# Reading a Minibinder's Changes Against a YqiA/YcfP Family Hydrolase

The target is a YqiA/YcfP family alpha/beta fold hydrolase from Zhongshania.

Target sequence: MKVIFSHGLESGPWGSKIKYLASIAIEMGWDVDSIDYSGIRNPDDRVNKLLEYLNQEKQPFLLCGSSMGGYVSVVASKYKKPLALFLMAPALYLPGYREQIFAPNGRVTIIHGVSDDVVPFENSQRFVREHLETELHLIESDHRLNDSLEVVGKVFKHVLENLSQADKN

Starting binder sequence: MAGLRLIRKFEYGGKTVYVYRPEDDPDVEIAFIDEEEGRPAKAVVTYVQKDRVLILQIFSREDLEVALRLINELIRARR

Structure prediction before any mutation:
């Protein structure tokens, strides 16, 4: 089983948040990869890059996306089914993004800071309204979630634990 | 629900909210919207406030709007 990370617009494939979550996944026996979207500013061109990657992937995978990478992960999941999605402050329902209606495949977990001034946390609440089987964690943090990485890591680890137990059954 | 103690029951938005505390985690409260029995929820919304965690267990679409309104009031009261 593999975790595939998608970073946001202003970060890179191995920023501190992705490195932290990748270390958790590796300790739990998961393979990890993080796609480098540098030089691609258009979110829907990023979706195409992720889909090209997933066409070659043979393992069952979890999609983990931050901000724009959250949007990219959700849209790609319509066409390539993951084990689950783990989304951090996902850039859903924003002006200038092509997709405004989502059809994810796989169970969705979202973490969103209540002080996010880039993506309103209410957009993740809207996603729950449209996709009832979503798990939403609202935390006392900003868009970057860097001040709350321990909480983020705990929820991420729990998601991986549940998938590992389901795989044995 | 082994290890859960009912600590509050109140009406909100036309629904009955049942609030439990796990015996082994005093910083967690689990609220069941219009449902006393601990059957699997359809949606889970969690609000983490420093060392305190509120977990809302939602069993229908009708209950979701009540739960989200409640959480938003709690967020605004802290702001």
């Amino acid at each position: 089983m593999k975790v595939i990370f998608s970073h946001g617009l202003e970060s890179g494939p191995w920023g501190s948040k992705i490195k932290y979550l990748a270390s958790i996944a590796i300790e739990m026996g998961w393979d990890v990869d993080s796609i480098d979207y540098s030089g691609i500013r258009n979110p829907d061109d990023r979706v195409n890059k992720l889909l090209e990657y997933l066409n070659q992937e043979k393992q069952p995978f979890l999609l983990c996306g931050s901000s724009m990478g959250g949007y990219v992960s959700v849209v790609a999941s319509k066409y390539k089914k993951p084990l689950a999605l783990f989304l951090m402050a996902p850039a859903l329902y924003l002006p200038g993004y092509r997709e405004q209606i989502f059809a994810p495949n796989g169970r969705v977990t979202i973490i969103h800071g209540v002080s996010d001034d880039v993506v309103p946390f209410e957009n993740s609440q809207r996603f729950v309204r449209e996709h009832l089987e979503t798990e939403l964690h609202l935390i006392e943090s900003d868009h970057r979630l860097n001040d709350s990485l321990e909480v983020v890591g705990k929820v991420f680890k729990h998601v991986l634990e549940n998938l590992s137990q389901a795989d044995k059954n | 629900m082994a290890g859960l103690r009912l600590i509050r029951k109140f009406e909100y938005g036309g629904k009955t909210v049942y609030v439990y505390r796990p015996e082994d985690d005093p910083d967690v409260e689990i609220a069941f919207i219009d449902e006393e029995e601990g059957r699997p929820a359809k949606a889970v919304v969690t609000y983490v406030q420093k060392d305190r965690v509120l977990i809302l267990q939602i069993f229908s679409r009708e209950d979701l709007e009540v739960a989200l309104r409640l959480i938003n009031e709690l967020i605004r009261a802290r702001r």

Every structure and every shift in binding described here is a model's prediction, not a laboratory observation.

## Trial 1: K42L, R61K, L64E, I75S

The starting design is the first parent. What happens when four of its contact residues change together? On binder strand 4, K42 lies against the target's L132. On the binder's helix, the R61 side chain hydrogen-bonds to the backbone of R129, L64 rests on V128 and R129, and I75 sits against V114 and F121.

Result: the set is predicted to be very harmful, and the parent stays. The model finds no dependable placement, so the new contacts can't be read. One likely factor is that L64E and I75S put polar side chains where greasy ones met the target.

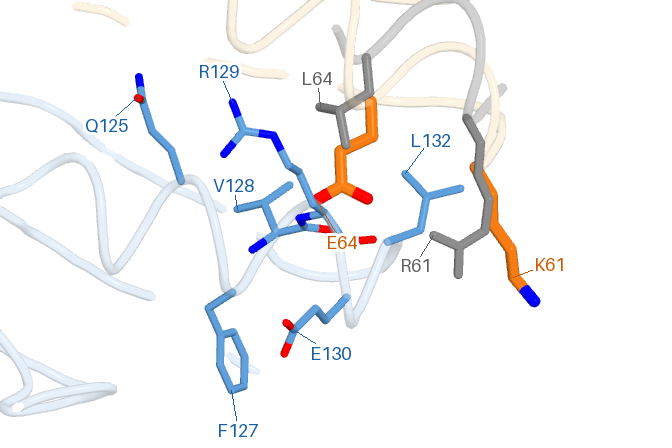
Binder changes L64E and R61K laid onto the parent's pose, old side chains gray and new ones orange, with target residues including V128, R129 and L132 in blue. These views use one predicted model apiece and draw its polar contacts as dashes; some don't hold up in repeat predictions, and the text doesn't count them.

## Trial 2: R61K, L64P, E65R, R79N

Can the helix take these four changes? In the parent, R61 and L64 make the contacts just described. E65 forms a salt bridge with the target's R129, and R79, at the binder's end, forms one with E140 and hydrogen-bonds to S115.

Result: the calculation strongly disfavors the set, and nothing is carried forward. Again there is no trustworthy pose to inspect. Proline tends to break helices, so L64P probably contributes, though no single change is isolated.

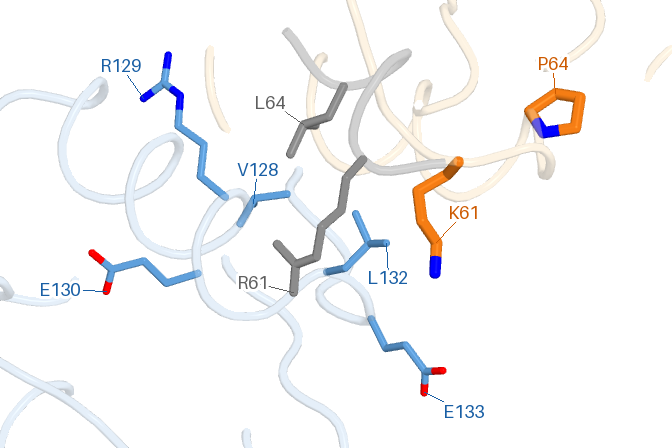
Binder changes L64P and R61K laid onto the parent's pose, near target residues V128, R129 and L132.

## Trial 3: L68I, R78I

What if two helix positions both become isoleucine? L68 rests on the target's Q125 and R129, while R78 only just reaches E140.

Result: the pair is favored by the calculation, and both changes enter the parent. The binder shifts on the target. I68 keeps R129, and I78 now lies against V114 and I139. D51, in a binder loop, gains a salt bridge with K154 and contact with V151, while K42, A43 and V44 lose their listed contacts. I78 probably helps by offering a greasy side chain to greasy neighbors.

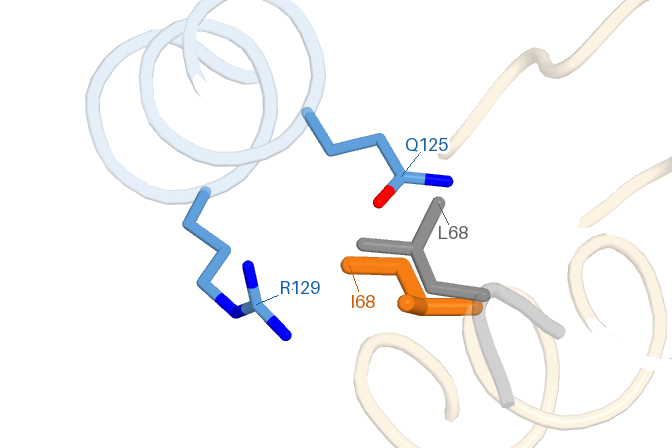
Binder change L68I beside target residues Q125 and R129.

## Trial 4: L56I, L64Y, N72H, I78R

Does the shifted parent tolerate changes on both strand 5 and the helix? L56, on strand 5, pairs backbone to backbone with the target's L136 and packs against it. L64 touches R129, N72 hydrogen-bonds to Q125, and I78 meets V114 and I139.

Result: the combination is predicted to destabilize the complex badly, so the parent is unchanged. The model offers no reliable contacts. I78R gives up a greasy contact, but the starting design also had arginine there, so that alone is unlikely to explain so large a drop.

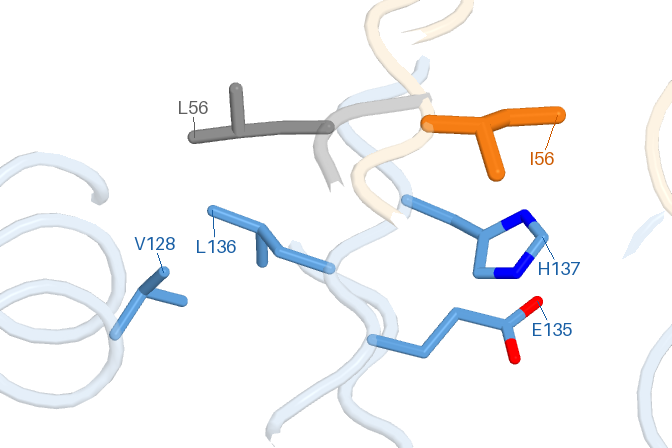
Binder change L56I near target residues V128, E135, L136 and H137.

## Trial 5: R52N, L56Q, L64F, E65N

What becomes of the interface when two charged residues turn neutral? Binder R52 forms a salt bridge with the target's E140, and E65 forms one with R129. L56 and L64 hold the positions described above.

Result: this set is strongly disfavored by the calculation and is dropped. No pose is firm enough to interpret. The loss of both charge pairs is a plausible cause, though L56Q and L64F change at the same time.

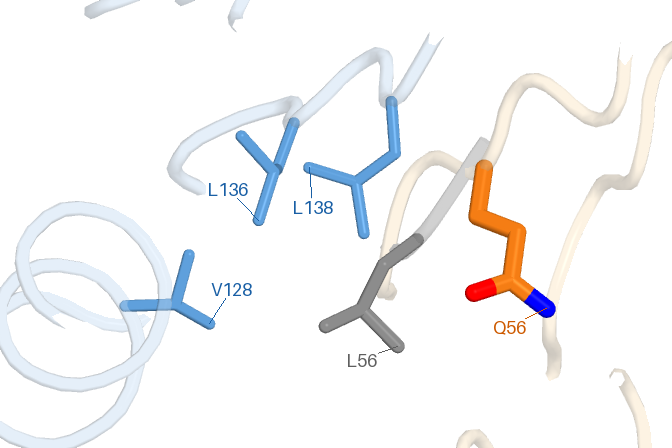
Binder change L56Q laid onto the parent's pose, near target residues V128, L136 and L138.

## Trial 6: R52Y, I58Y, E65A, I75V

Could tyrosines on strand 5 make up for lost charges? R52 and E65 hold their salt bridges with E140 and R129. I58 packs on the target's V128 and L132 and pairs with the backbone of E133, and I75 touches V114 and F121.

Result: a large predicted loss, and the parent stands. The new contacts remain unresolved. R52Y and E65A remove both charged partners, which may matter more than the mild I75V, but the trial can't separate them.

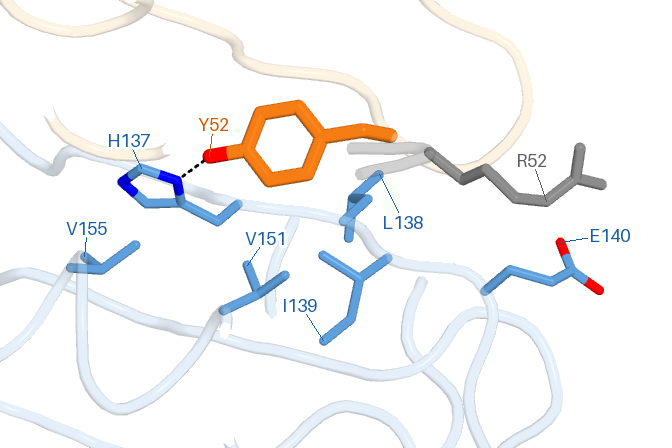
Binder change R52Y near target residues including L138, I139 and E140.

## Trial 7: D51E, R52F, V53F, I55P

How much can change along one stretch of strand? D51 bridges to the target's K154 and touches V151, and R52 bridges to E140. V53 packs on I139, and I55 lies against E135 and H137.

Result: the four together are predicted to be severely harmful, and none is kept. The model can't place the variant with confidence. Proline fits poorly within a strand, so I55P is a reasonable suspect.

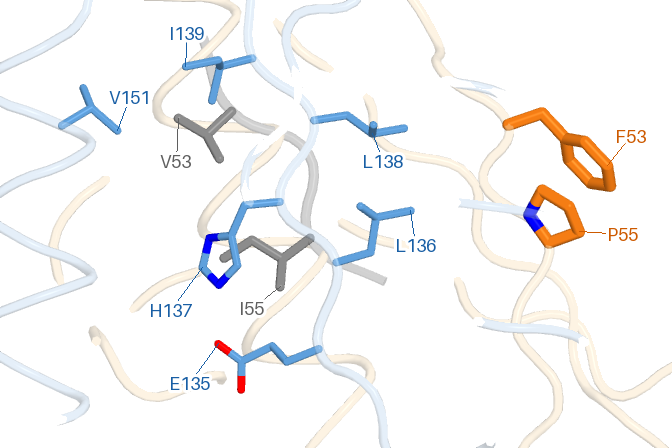
Binder changes V53F and I55P laid onto the parent's pose, near target residues including E135, H137 and I139.

## Trial 8: V53T, L54W

What if only two neighbors on strand 5 change? V53 packs on the target's I139, while L54 pairs backbone to backbone with L138.

Result: the pair is disfavored, though less severely than the sets so far turned down, and the parent remains. W54 keeps its backbone pairing. T53 now touches H137 instead of I139, and Q57 loses E135. R52 gains backbone pairing and packing with E140, which evidently doesn't compensate. Threonine is more polar than valine, which may explain the lost contact with I139.

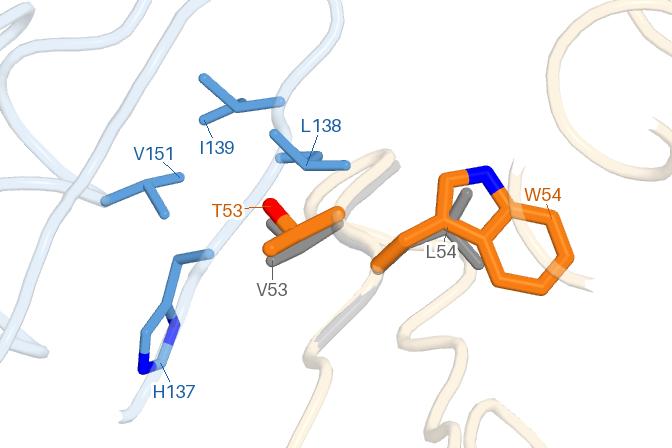
Binder changes V53T and L54W near target residues H137, L138, I139 and V151.

## Trial 9: L54H, I58L, L64W, I68D

Can strand 5 and the helix change together? L54 pairs with L138, I58 packs on V128 and L132, and L64 and I68 both rest on the target's R129.

Result: the calculation places this far below the parent, which stays. No dependable contacts emerge. Tryptophan is much larger than leucine and may not fit at position 64, but three other changes share the outcome.

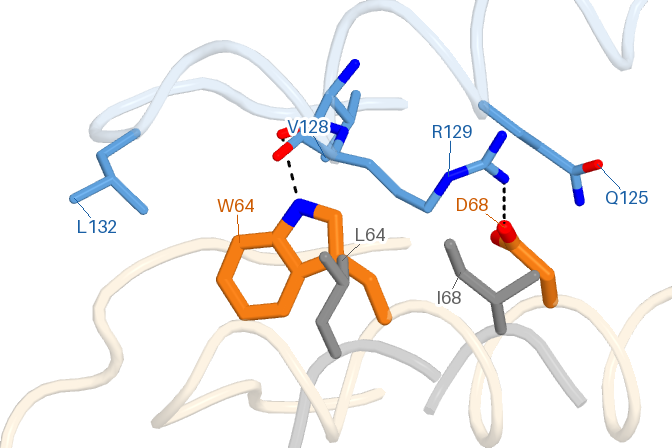
Binder changes L64W and I68D near target residues Q125, V128, R129 and L132.

## Trial 10: L54F, L64F

Would two phenylalanines, one on the strand and one on the helix, improve the fit? L54 contributes backbone pairing with the target's L138, and L64 packs on R129.

Result: the pair is predicted to destabilize the complex strongly, and the parent is kept. F64 touches V128 and R129, but F54 has no lasting contact. The binder slides: A43 and V44 regain contacts with L132, T134 and L136, while D51 loses K154 and V151. The added bulk probably disturbs the parent's placement, though which ring is responsible is unclear.

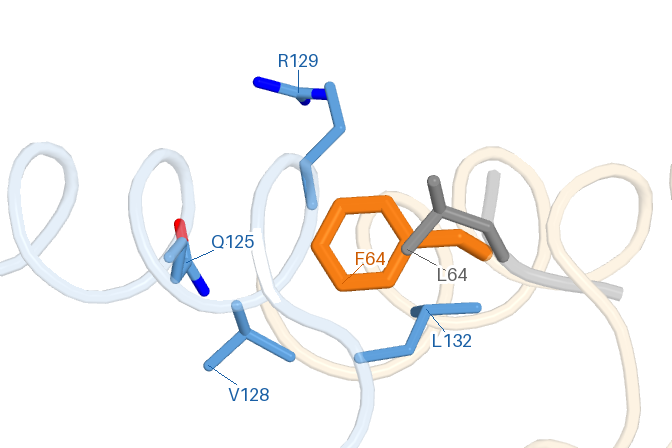
Binder change L64F near target residues Q125, V128, R129 and L132.

## Trial 11: D27N, Q49A, L56F, I68L

Does a larger side chain at position 56 pay off? D27 and Q49 touch nothing on the target. L56 pairs and packs with L136, and I68 rests on R129.

Result: very harmful by prediction, so the parent stands. Yet F56 keeps its backbone pairing and reaches V128, L136 and L138, and L68 still meets R129. On the helix, I71 loses L138 and I75 loses V114. The larger ring may crowd the helix, but these contacts don't fully explain so big a drop.

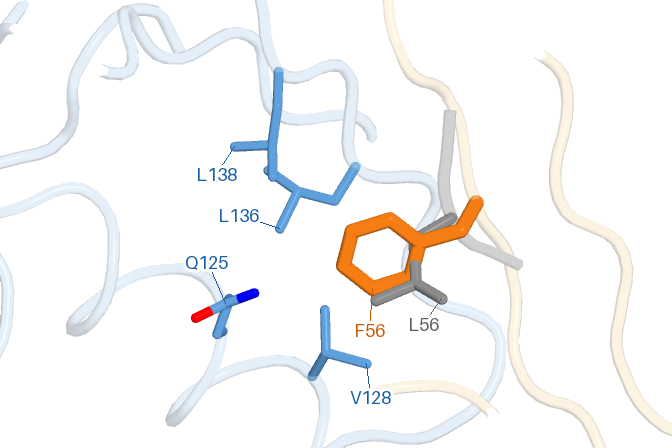
Binder change L56F near target residues Q125, V128, L136 and L138.

## Trial 12: L64M, R79H

What do two gentler swaps do? L64 packs on R129, and the R79 side chain hydrogen-bonds to the backbone of the target's V114.

Result: the pair is predicted to be harmless, with no real change, and the parent is retained. M64 still packs on R129, H79 rests on V114 and E140, and L56 adds V128. Methionine is also greasy and flexible, which probably lets it stand in for leucine.

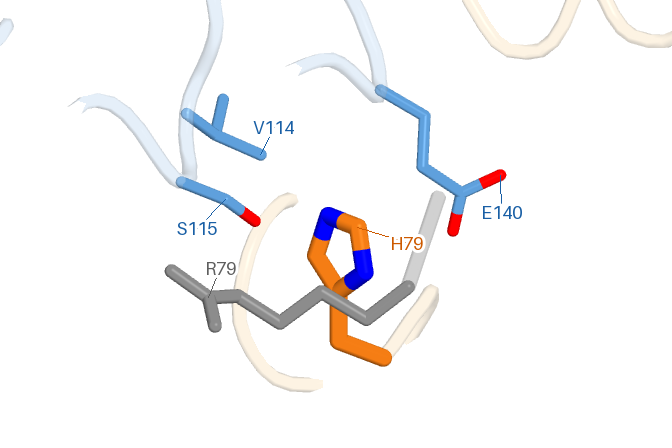
Binder change R79H near target residues V114, S115 and E140.

## Trial 13: R52E, R61H, L64I, E65Y

What if the charge at position 52 is reversed? R52 bridges to the target's E140, R61 hydrogen-bonds to the backbone of R129 and packs on L132, L64 touches R129, and E65 bridges to R129.

Result: a strongly unfavorable prediction, and no change survives. The pose is too uncertain to read. R52E would set one negative charge near another, a likely problem, though not an isolated one.

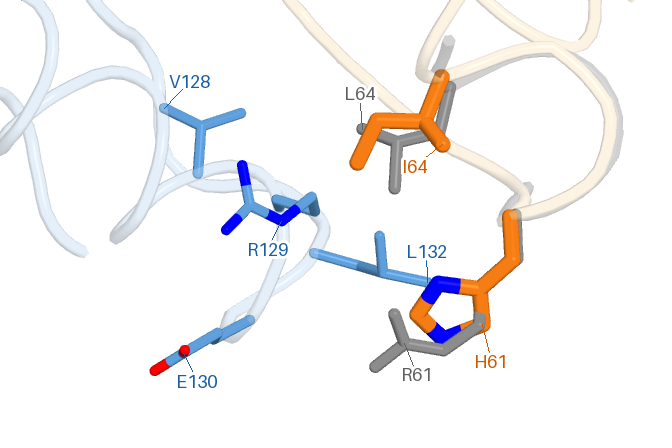
Binder changes R61H and L64I near target residues V128, R129, E130 and L132.

## Trial 14: I58V, L64V

Is there anything to gain from trimming two greasy side chains? I58 packs on V128 and L132 and pairs with the backbone of E133, while L64 packs on R129.

Result: the pair is predicted to be helpful, and both valines join the parent. Each keeps its predecessor's contacts. Nearby, L56 gains V128, E65 packs on R129 and I68 reaches Q125. Smaller side chains may let the surfaces settle closer.

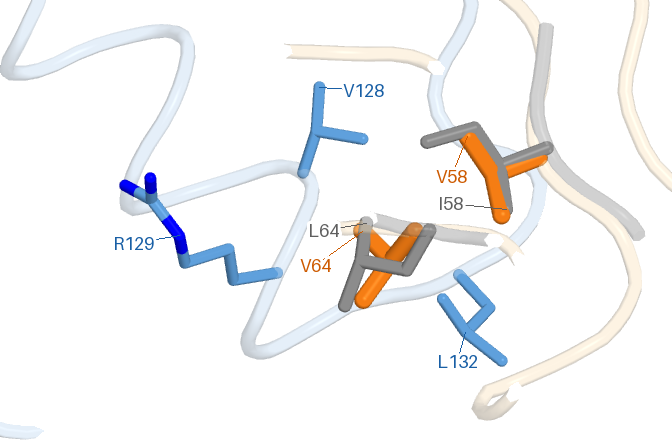
Binder changes I58V and L64V near target residues V128, R129 and L132.

## Trial 15: E23I, V53Q, S60E, A77L

Can one contact residue and three quieter positions improve things together? V53 packs on I139. S60 just grazes L132, and E23 and A77 have no lasting contact with the target.

Result: the set is predicted to stabilize the complex, and all four changes are carried forward. Q53 keeps I139 and adds a hydrogen bond to H137, while R52 gains backbone pairing and packing with E140. Q53 may help by being both long and polar. The other three show no new contacts, so their share is unknown.

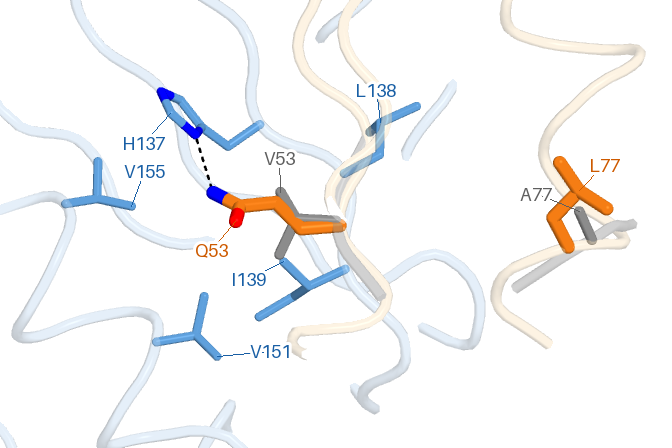
Binder changes V53Q and A77L near target residues including H137, L138 and I139.

## The final design

The parent after trial 15 is the overall best, and the calculation favors it over the starting design by a large margin. It carries L68I, R78I, I58V, L64V, E23I, V53Q, S60E and A77L.

Final binder sequence: MAGLRLIRKFEYGGKTVYVYRPIDDPDVEIAFIDEEEGRPAKAVVTYVQKDRQLILQVFEREDVEVAIRLINELIRLIR

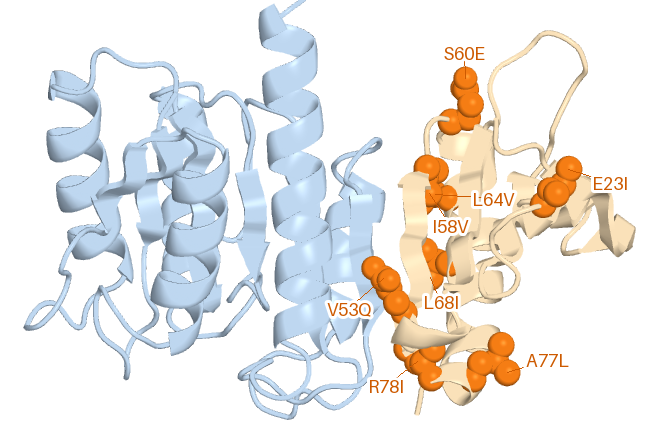
The whole final complex, with the target pale blue, the binder pale orange and the side chains that differ from the start shown as orange spheres.

## What this target wants from a binder

The predictions favor a binder strand that pairs with the target's own edge. In the final model, R52, L54, L56 and V58 pair through their backbones with E140, L138, L136 and E133. Proline is a poor prospect here. At position 54, W, H and F all appear in disfavored sets, so leucine is the safer choice.

Position 53 seems to want a side chain that keeps I139. Glutamine does so and adds H137, while threonine loses I139.

The helix needs modest, greasy side chains. At position 64, valine belongs to a favored pair and methionine to a harmless one. Sets with E, P, Y, F or W there are strongly disfavored, as is one with isoleucine, though always alongside other changes. I68, I75 and I78 offer greasy contact near R129, F121 and V114.

Charges should match their partners: D51 with K154, and E65 with R129. Every set that replaces either residue is strongly disfavored, but none tests it alone. R61 and N72 add hydrogen bonds to R129 and Q125, while R79 may be more replaceable, since R79H is harmless alongside L64M.

What the predictions advise against is bulky rings at positions 54 and 64, lost or reversed charges, and polar replacements for the helix's greasy contacts.